# Mutations in an antibody Fv against a thioredoxin domain-containing protein

The target was a thioredoxin domain-containing protein from a marine sediment metagenome.

Target sequence: MNFLQVIYFYQTGCPACEEIRPLLDKAVAHYAQCGVVVRYVDVHHEGLTADTMQVQETPTVIGTRNHSPVTRMIGAQNADQRLGQLFTELLSGGSCAVQPWRGDV

Starting Fv, numbered sequentially along each chain: VH: EVQLVESGGGLVQPGGSLRLSCAASGFTLSKYGMHWVRQAPGKGLEWVAGINTIDGYTYYADSVKGRFTISADTSKNTAYLQMNSLRAEDTAVYYCARPSWDERGFFSYWGQGTLVTVSS VL: DIQMTQSPSSLSASVGDRVTITCRASQFVNSNSLAWYQQKPGKAPKLLIYGASTLQSGVPSRFSGSGSGTDFTLTISSLQPEDFATYYCQQKYGGSRTFGQGTKVEIK

Structure prediction before any mutation:
Amino acid sequence: MNFLQVIYFYQTGCPACEEIRPLLDKAVAHYAQCGVVVRYVDVHHEGLTADTMQVQETPTVIGTRNHSPVTRMIGAQNADQRLGQLFTELLSGGSCAVQPWRGDV
Amino acid sequence: EVQLVESGGGLVQPGGSLRLSCAASGFTLSKYGMHWVRQAPGKGLEWVAGINTIDGYTYYADSVKGRFTISADTSKNTAYLQMNSLRAEDTAVYYCARPSWDERGFFSYWGQGTLVTVSS
Amino acid sequence: DIQMTQSPSSLSASVGDRVTITCRASQFVNSNSLAWYQQKPGKAPKLLIYGASTLQSGVPSRFSGSGSGTDFTLTISSLQPEDFATYYCQQKYGGSRTFGQGTKVEIK
Repeated sequence: MNFLQVIYFYQTGCPACEEIRPLLDKAVAHYAQCGVVVRYVDVHHEGLTADTMQVQETPTVIGTRNHSPVTRMIGAQNADQRLGQLFTELLSGGSCAVQPWRGDV
Repeated sequence: EVQLVESGGGLVQPGGSLRLSCAASGFTLSKYGMHWVRQAPGKGLEWVAGINTIDGYTYYADSVKGRFTISADTSKNTAYLQMNSLRAEDTAVYYCARPSWDERGFFSYWGQGTLVTVSS
Repeated sequence: DIQMTQSPSSLSASVGDRVTITCRASQFVNSNSLAWYQQKPGKAPKLLIYGASTLQSGVPSRFSGSGSGTDFTLTISSLQPEDFATYYCQQKYGGSRTFGQGTKVEIK
């Protein structure tokens, strides 16, 4: 059984981070039955976590499988499509049969 | 002490290929990743490519996508830039540069550069 | 693509002068995604300022950065002979990075 996590790297006063947050929350909710959990990381308070994951800008979303990074989305451009791709990669090879998220429903 | 040393530059014909190396010391490449930045003679800086060595995620400027490939061998603490289908406008000094979060992912350490000349 | 345009392209100033260099982005740029570099002839660039306004370790306090959105400024409050160089701004977005075309500062 895989431990599936999405880690969202953000900072206060980041307009692109504010744009992504509601989209990410909806995508996580869509995949919640697959056991995907979300962790929010404020890079000002958890800089070491950002360094460990080689995060170089915010917003950044990283999908991990069993604590290993397998996919990332950097920045906010085309976030609907790119979040869908991130979850598809995160769930690849697993047993979850949830239909791919395609942005707002 | 952090050091970055580029090598592999030289003269190559248009359409040719060349592989650059960036040997890192004083830090572990698997912790930081690497980027390449070039500067055509008498011109400004142009970012070319980057790699996150923890998951192999790569980034490319539009001007080099499909022609250049960045890679890393963390066991040798070395990053590479494979340059294919070279054009005259690729003529430049090529620097490798290390990002870190302490500097918000900007480049605090640079090599001294290696010259690539693409000419008939 | 976010384009970064610097002004002026070059300038000459005397030691002790206040020098201001501007960088204009073609789109909104987060201040945390903007940096300034100094490059002397024949040398690799040196990071001066990151996050638009934070001085890199070892950079003299006469350098300062400011701005937000599309307009950013590098200021040298009292120009010194060692400040002869070309200055570049850089932004990052979506994994990509773009430098300005550079501003050459000459000391007279």

All structures and binding effects described here were computed, and none was measured.

1. The mutant carrying heavy-chain Ile54Ser and Tyr57Phe with light-chain Phe28Asp was predicted to perform far worse than the starting design, which remained the reference. Ile54 had packed against the target's Met53, Gln54 and Pro69, Tyr57 against its Arg72 and Ile74, and Phe28 against its Pro15. No reliable complex emerged, plausibly because serine and aspartate offered much less nonpolar surface.

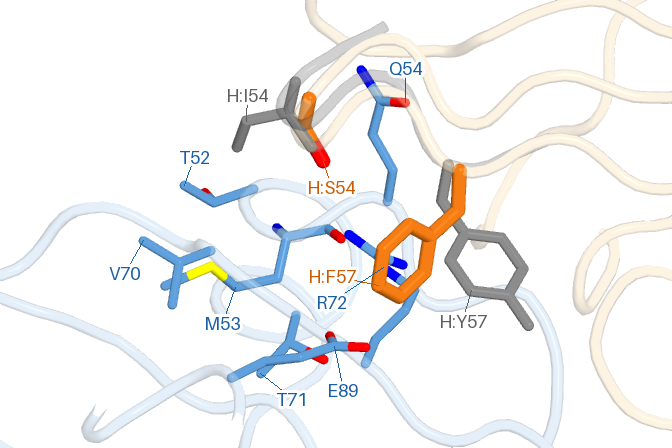
Heavy-chain Ile54Ser and Tyr57Phe overlaid on the reference pose near target Met53, Gln54 and Arg72, with old side chains gray, new ones orange and target residues blue. Throughout, dashed lines are the polar contacts of just the one model drawn; only those that persist from model to model count as bonds in the text.

2. With light-chain Asn30Gln and Asn32Phe, predicted affinity rose sharply, and this mutant became the reference. Asn30 had only grazed the target, whereas the longer glutamine lay against target Pro15 and hydrogen-bonded to the Ala16 backbone. Phe32 gave up a hydrogen bond to target Gln11 but packed against both Gln11 and Cys14, suggesting that this loop welcomed an aromatic ring.

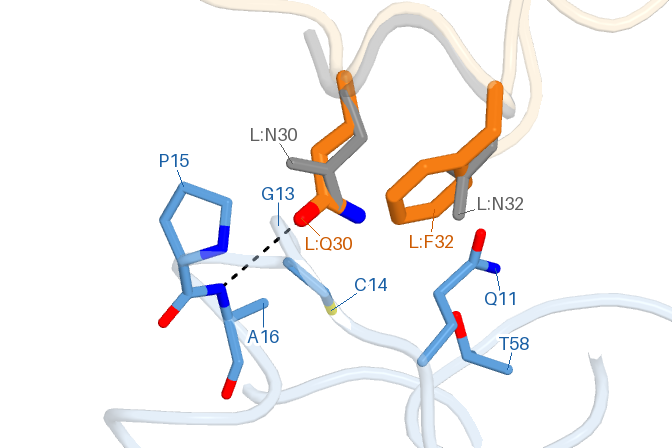
Light-chain Asn30Gln and Asn32Phe beside target Gln11, Cys14, Pro15 and Ala16.

3. On this prediction, heavy-chain Leu29Val and Gly105Lys would have made binding much weaker, so neither was kept. Leu29 and Gly105 had made only marginal contact with target Gln54 and Gln56, respectively. The mutant's failure to dock convincingly was therefore not explained by lost contacts.

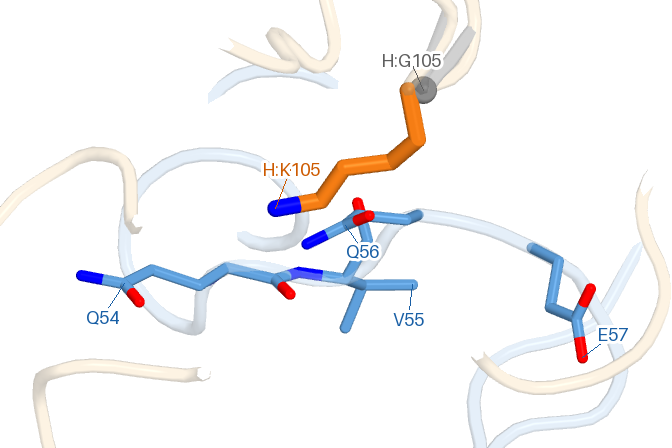
Heavy-chain Gly105Lys overlaid on the reference pose near target Gln56 and Glu57.

4. In the presence of heavy-chain Gly33Ala and light-chain Tyr93Ser and Gly94Asp, modelled binding appeared greatly diminished, and the reference stood. The backbones of Gly33 and Gly94 had bonded to target Gln54 and Glu57, respectively, while Tyr93 had rested on target Gln77. No dependable pose was found, perhaps because Asp94 brought a negative charge close to Glu57.

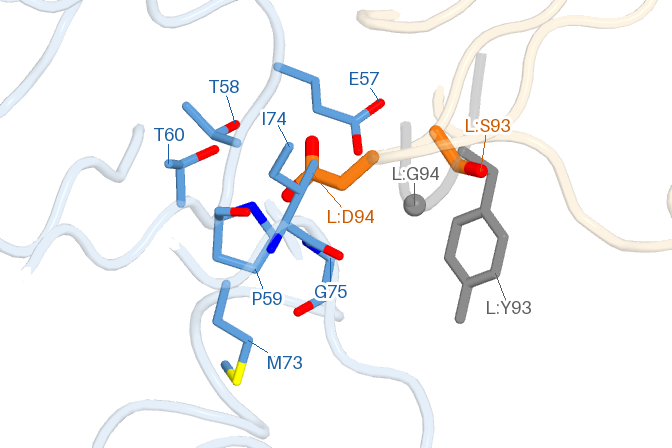
Light-chain Gly94Asp and Tyr93Ser overlaid on the reference pose near target Glu57, Ile74 and Gly75.

5. Heavy-chain Thr53Asp and Ile54Tyr weakened predicted binding severely and were discarded. Thr53 had held target Gln54 through both backbone and side chain, next to the patch covered by Ile54. The mutant could not be placed reliably, so this snug site may have suited neither a charge nor a bulky ring.

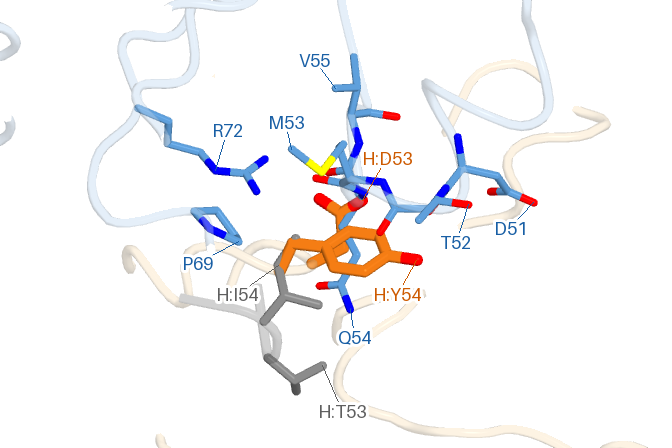
Heavy-chain Thr53Asp and Ile54Tyr overlaid on the reference pose near target Met53, Gln54 and Pro69.

6. Heavy-chain His35Leu, Asn52Lys and Ile54Met seemed to diminish computed affinity and were not retained. Met54 preserved the isoleucine's packing, but Leu35 could not replace the histidine's hydrogen bond to target Gln56. Lys52 bonded to Gln56 instead of the target's Gln54 backbone, while placing a positive charge beside target Arg72, probably at a cost. Light-chain Arg97 also released Gln56, and heavy-chain Tyr59 left target Ile74.

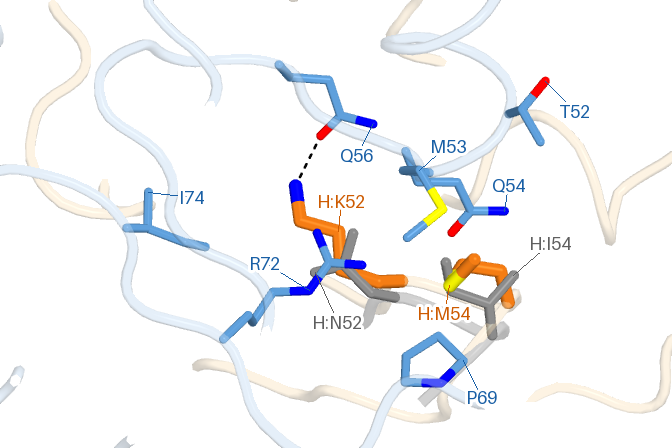
Heavy-chain Asn52Lys and Ile54Met among target Met53, Gln54, Gln56 and Arg72.

7. The form with heavy-chain Ile54Gln, Trp101Asn and Arg104Thr performed far below the reference in the prediction and was dropped. Trp101, in CDR-H3, had spread across target Val43, Gly47, Ala50, Asp51 and Val55 through Thr58, whereas Arg104 had been peripheral. No credible complex formed, consistent with polar amides being poor substitutes for the tryptophan and isoleucine.

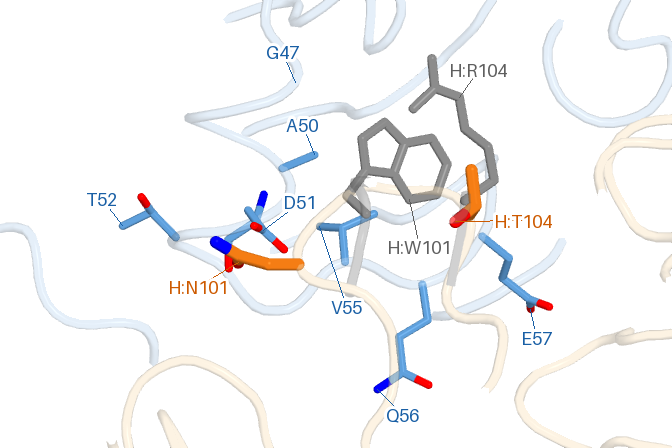
Heavy-chain Trp101Asn and Arg104Thr overlaid on the reference pose near target Gly47, Ala50, Asp51 and Val55.

8. When the heavy chain received Lys31Ser, Asn52Ile and Asp102Phe, expected affinity rose, giving a new reference. Ser31 gained a backbone hydrogen bond to target Gln54, and Ile52 traded a hydrogen bond for packing on that residue while still touching target Arg72. Asp102 had sat near the like-charged target Asp51, whereas Phe102 packed against Asp51 and Leu48. Relief of this repulsion plausibly contributed, although Trp101 lost its bond to the target's Val43 backbone.

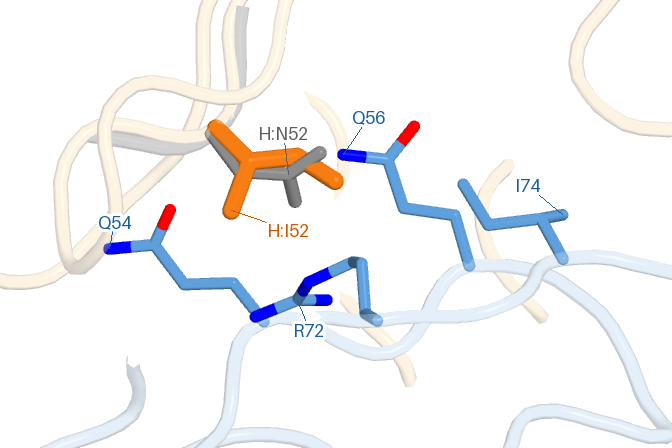
Heavy-chain Asn52Ile beside target Gln54 and Arg72.

9. Heavy-chain Thr53Pro and light-chain Arg97Gln were predicted to make binding much weaker and were rejected. Proline, lacking both a backbone NH and a hydroxyl, lost the threonine's hydrogen bonds to target Gln54, and the shorter Gln97 no longer bonded to target Gln56. Backbone bonds to target Asp51 and Glu57 also disappeared, suggesting a wider loosening.

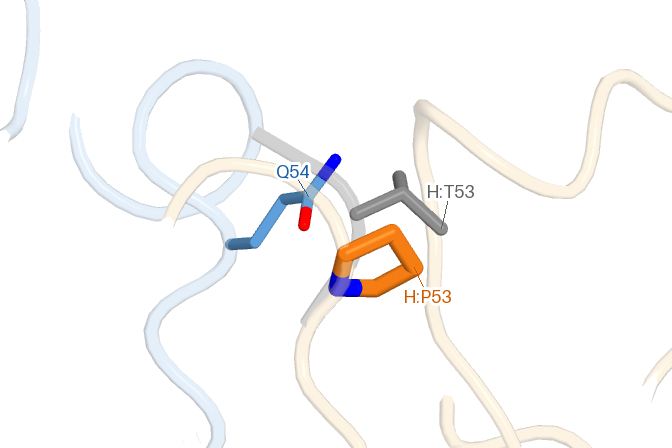
Heavy-chain Thr53Pro beside target Gln54.

10. With heavy-chain Gly33Ala and light-chain Gln30Asn and Tyr93Arg, modelled binding appeared enhanced, and this mutant became the reference. Ala33 kept the backbone bond to target Gln54, the restored Asn30 relinquished packing on target Pro15, and Arg93 only brushed target Glu57. These contacts did not explain the gain, though long-range attraction between Arg93 and Glu57 was possible. The result implied that Gln30 was dispensable and that Ala33 alone had probably not undone mutant 4.

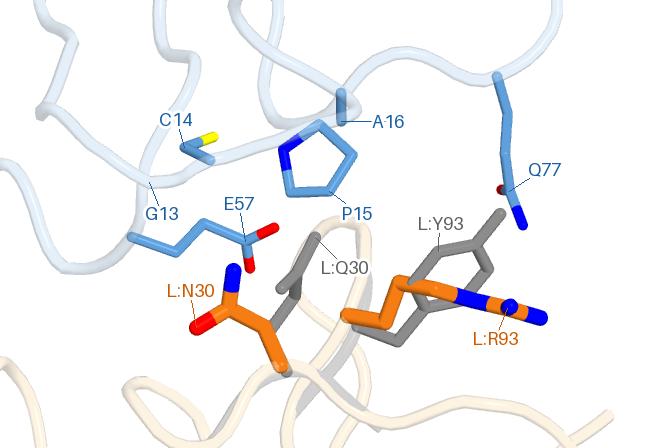
Light-chain Gln30Asn and Tyr93Arg near target Pro15, Glu57 and Gln77.

11. Light-chain Gly94Arg, Gly95Leu and Arg97Asn greatly weakened computed binding, leaving the reference unchanged. Both former glycine positions kept their backbone bonds to target Glu57, and Leu95 added packing on target Ile74. However, Asn97 lost the bond to target Gln56, from which heavy-chain Tyr59 and Pro99 also withdrew. As in mutant 9, a poorer hold on Gln56 was a likely cause.

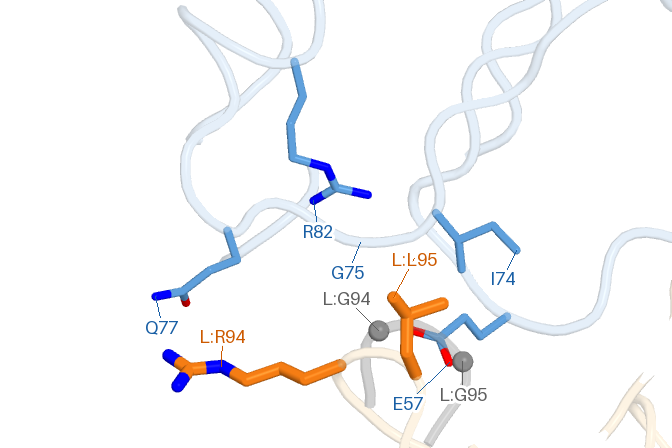
Light-chain Gly94Arg and Gly95Leu near target Glu57, Ile74 and Gly75.

12. Heavy-chain Tyr32Phe and Tyr57Gln seemed to leave predicted affinity intact and were not adopted. Position 32 stayed at the fringe of the interface. Gln57 surrendered the tyrosine's packing on target Arg72 and Ile74, but heavy-chain Tyr59 exchanged its bond to target Gln56 for contact with Ile74, perhaps compensating.

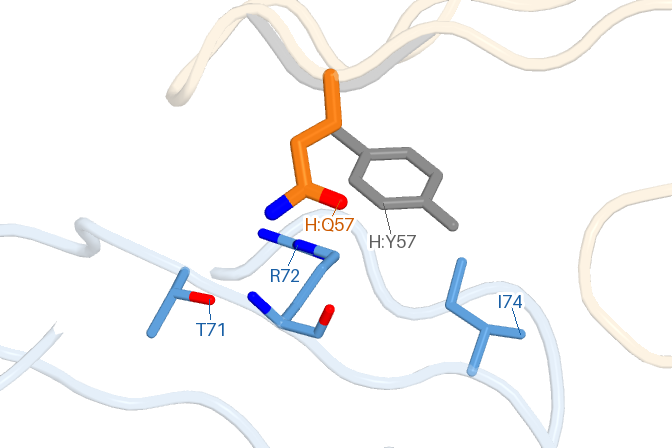
Heavy-chain Tyr57Gln near target Thr71, Arg72 and Ile74.

13. The mutant combining heavy-chain Tyr57Gln with light-chain Phe32Tyr was computed to perform on a par with the reference, which was kept. Heavy-chain Tyr59 made the same exchange, and heavy-chain Ser31 lost its bond to target Gln54. Tyr32 packed on target Gln11, as the phenylalanine had, and also on Cys14, suggesting that either ring would serve.

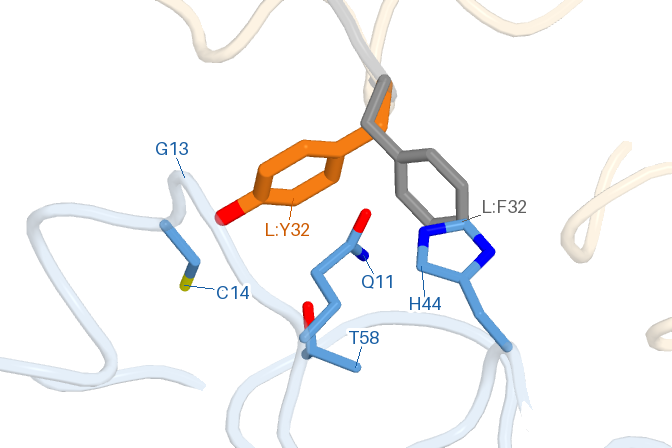
Light-chain Phe32Tyr beside target Gln11 and Cys14.

14. With heavy-chain Ile52Ala and Trp101Tyr and light-chain Phe32Gly, predicted affinity fell steeply, and none was carried forward. Each mutation shrank a packing side chain: Ile52 on target Gln54 and Arg72, Trp101 on the surface around target Ala50, and Phe32 on target Gln11. Their combined loss probably accounted for the absence of a trustworthy pose.

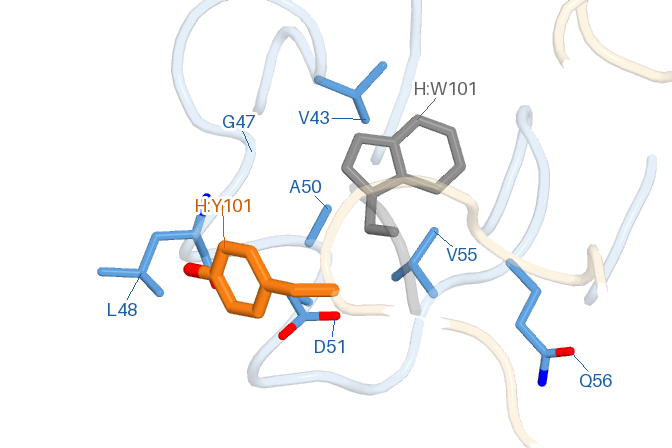
Heavy-chain Trp101Tyr overlaid on the reference pose near target Val43, Gly47, Ala50 and Val55.

15. By this prediction, heavy-chain Phe102Lys and light-chain Phe32Gly and Gly95Leu would have made binding far weaker, so the reference stayed. Lys102 left target Leu48 and scarcely met Asp51 despite their opposite charges, while Gly32 lost target Gln11. Leu95 reached target Ile74 but forfeited the backbone bond to Glu57. The new packing apparently could not offset these losses.

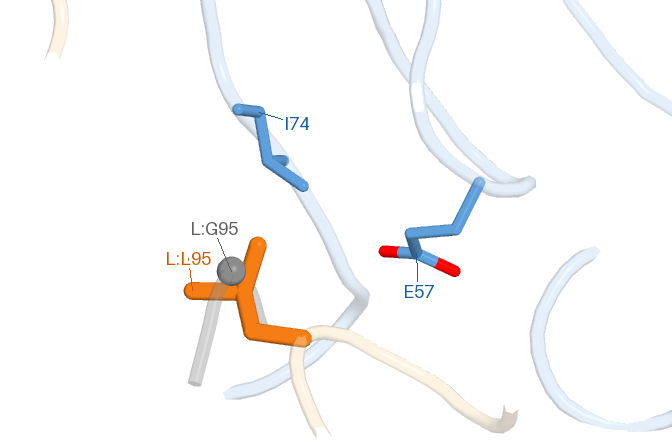
Light-chain Gly95Leu between target Glu57 and Ile74.

16. In the presence of heavy-chain Trp101Gly and light-chain Phe32Gly and Gly94Tyr, computed binding appeared much diminished, and the mutant was set aside. The new glycines retained only faint contact with target Asp51 and Gln11, respectively. The pose shifted, and heavy-chain Pro99 and Phe102 lost their packing. Tyr94 gained target Ala16, Gly75 and Ala76, yet this seemed a poor exchange for two aromatic anchors.

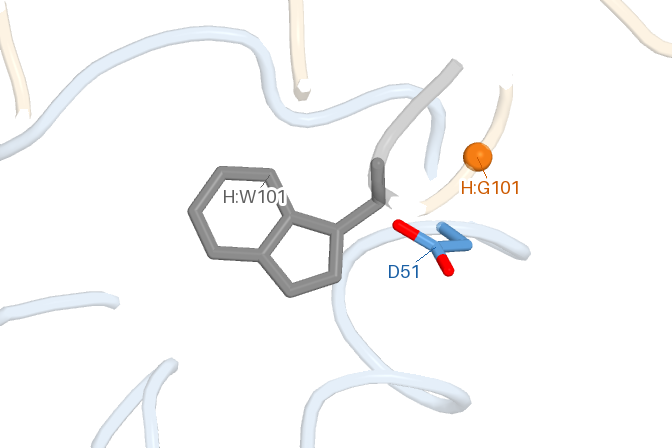
Heavy-chain Trp101Gly near target Asp51, with the reference binder overlaid on the new pose.

17. Heavy-chain Ser31His, Tyr32Glu and Ile54Thr weakened modelled binding greatly and were not kept. His31 preserved the backbone bond to target Gln54, but Glu32 set a negative charge near target Asp51. Thr54 gained a hydrogen bond to target Arg72 while losing the packing on Met53 and Pro69. Repulsion and reduced nonpolar contact probably both mattered.

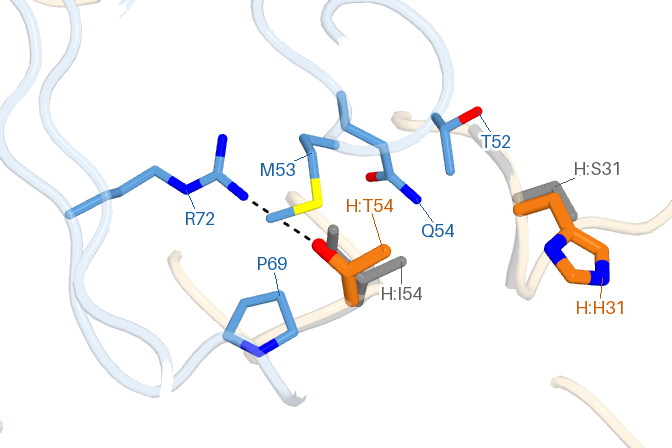
Heavy-chain Ile54Thr and Ser31His near target Met53, Gln54, Pro69 and Arg72.

The best design overall was mutant 10, predicted to bind far better than the start, with a confidently modelled interface. It carried heavy-chain Lys31Ser, Gly33Ala, Asn52Ile and Asp102Phe, and light-chain Asn32Phe and Tyr93Arg.

Final Fv: VH: EVQLVESGGGLVQPGGSLRLSCAASGFTLSSYAMHWVRQAPGKGLEWVAGIITIDGYTYYADSVKGRFTISADTSKNTAYLQMNSLRAEDTAVYYCARPSWFERGFFSYWGQGTLVTVSS VL: DIQMTQSPSSLSASVGDRVTITCRASQFVNSFSLAWYQQKPGKAPKLLIYGASTLQSGVPSRFSGSGSGTDFTLTISSLQPEDFATYYCQQKRGGSRTFGQGTKVEIK

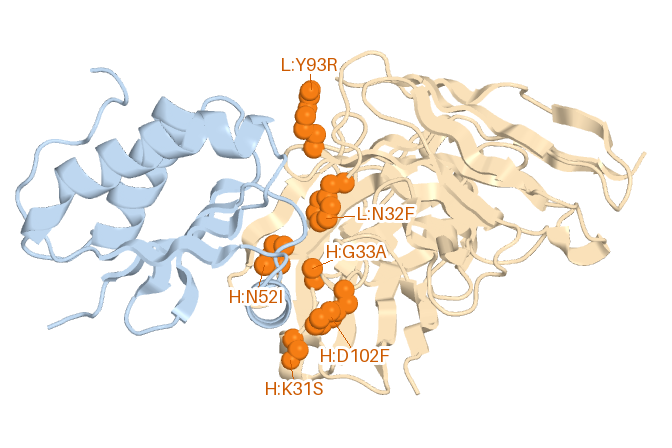
The final complex, with the target pale blue, the binder pale orange and side chains differing from the start as orange spheres.

Because mutations always came in groups, single-position preferences remained inferences. The predictions favored a hydrogen-bonded centre, with target Gln54 held by heavy-chain Thr53 and the CDR-H1 backbone, target Gln56 by heavy-chain His35 and light-chain Arg97, and target Glu57 by the backbones of light-chain Gly94 and Gly95. Around it they favored hydrophobic packing: heavy-chain Trp101 over target Val43, Gly47, Ala50 and Val55, Phe102 on target Leu48, and isoleucines at 52 and 54 against target Arg72 and the Met53–Pro69 patch. Light-chain position 32 was best served by an aromatic ring against target Gln11, while heavy-chain Tyr57 appeared replaceable. The predictions disfavored shrinking the packing anchors, shortening light-chain Arg97, enlarging the two CDR-L3 glycines, and placing acids near target Asp51 or Glu57 or a lysine beside target Arg72.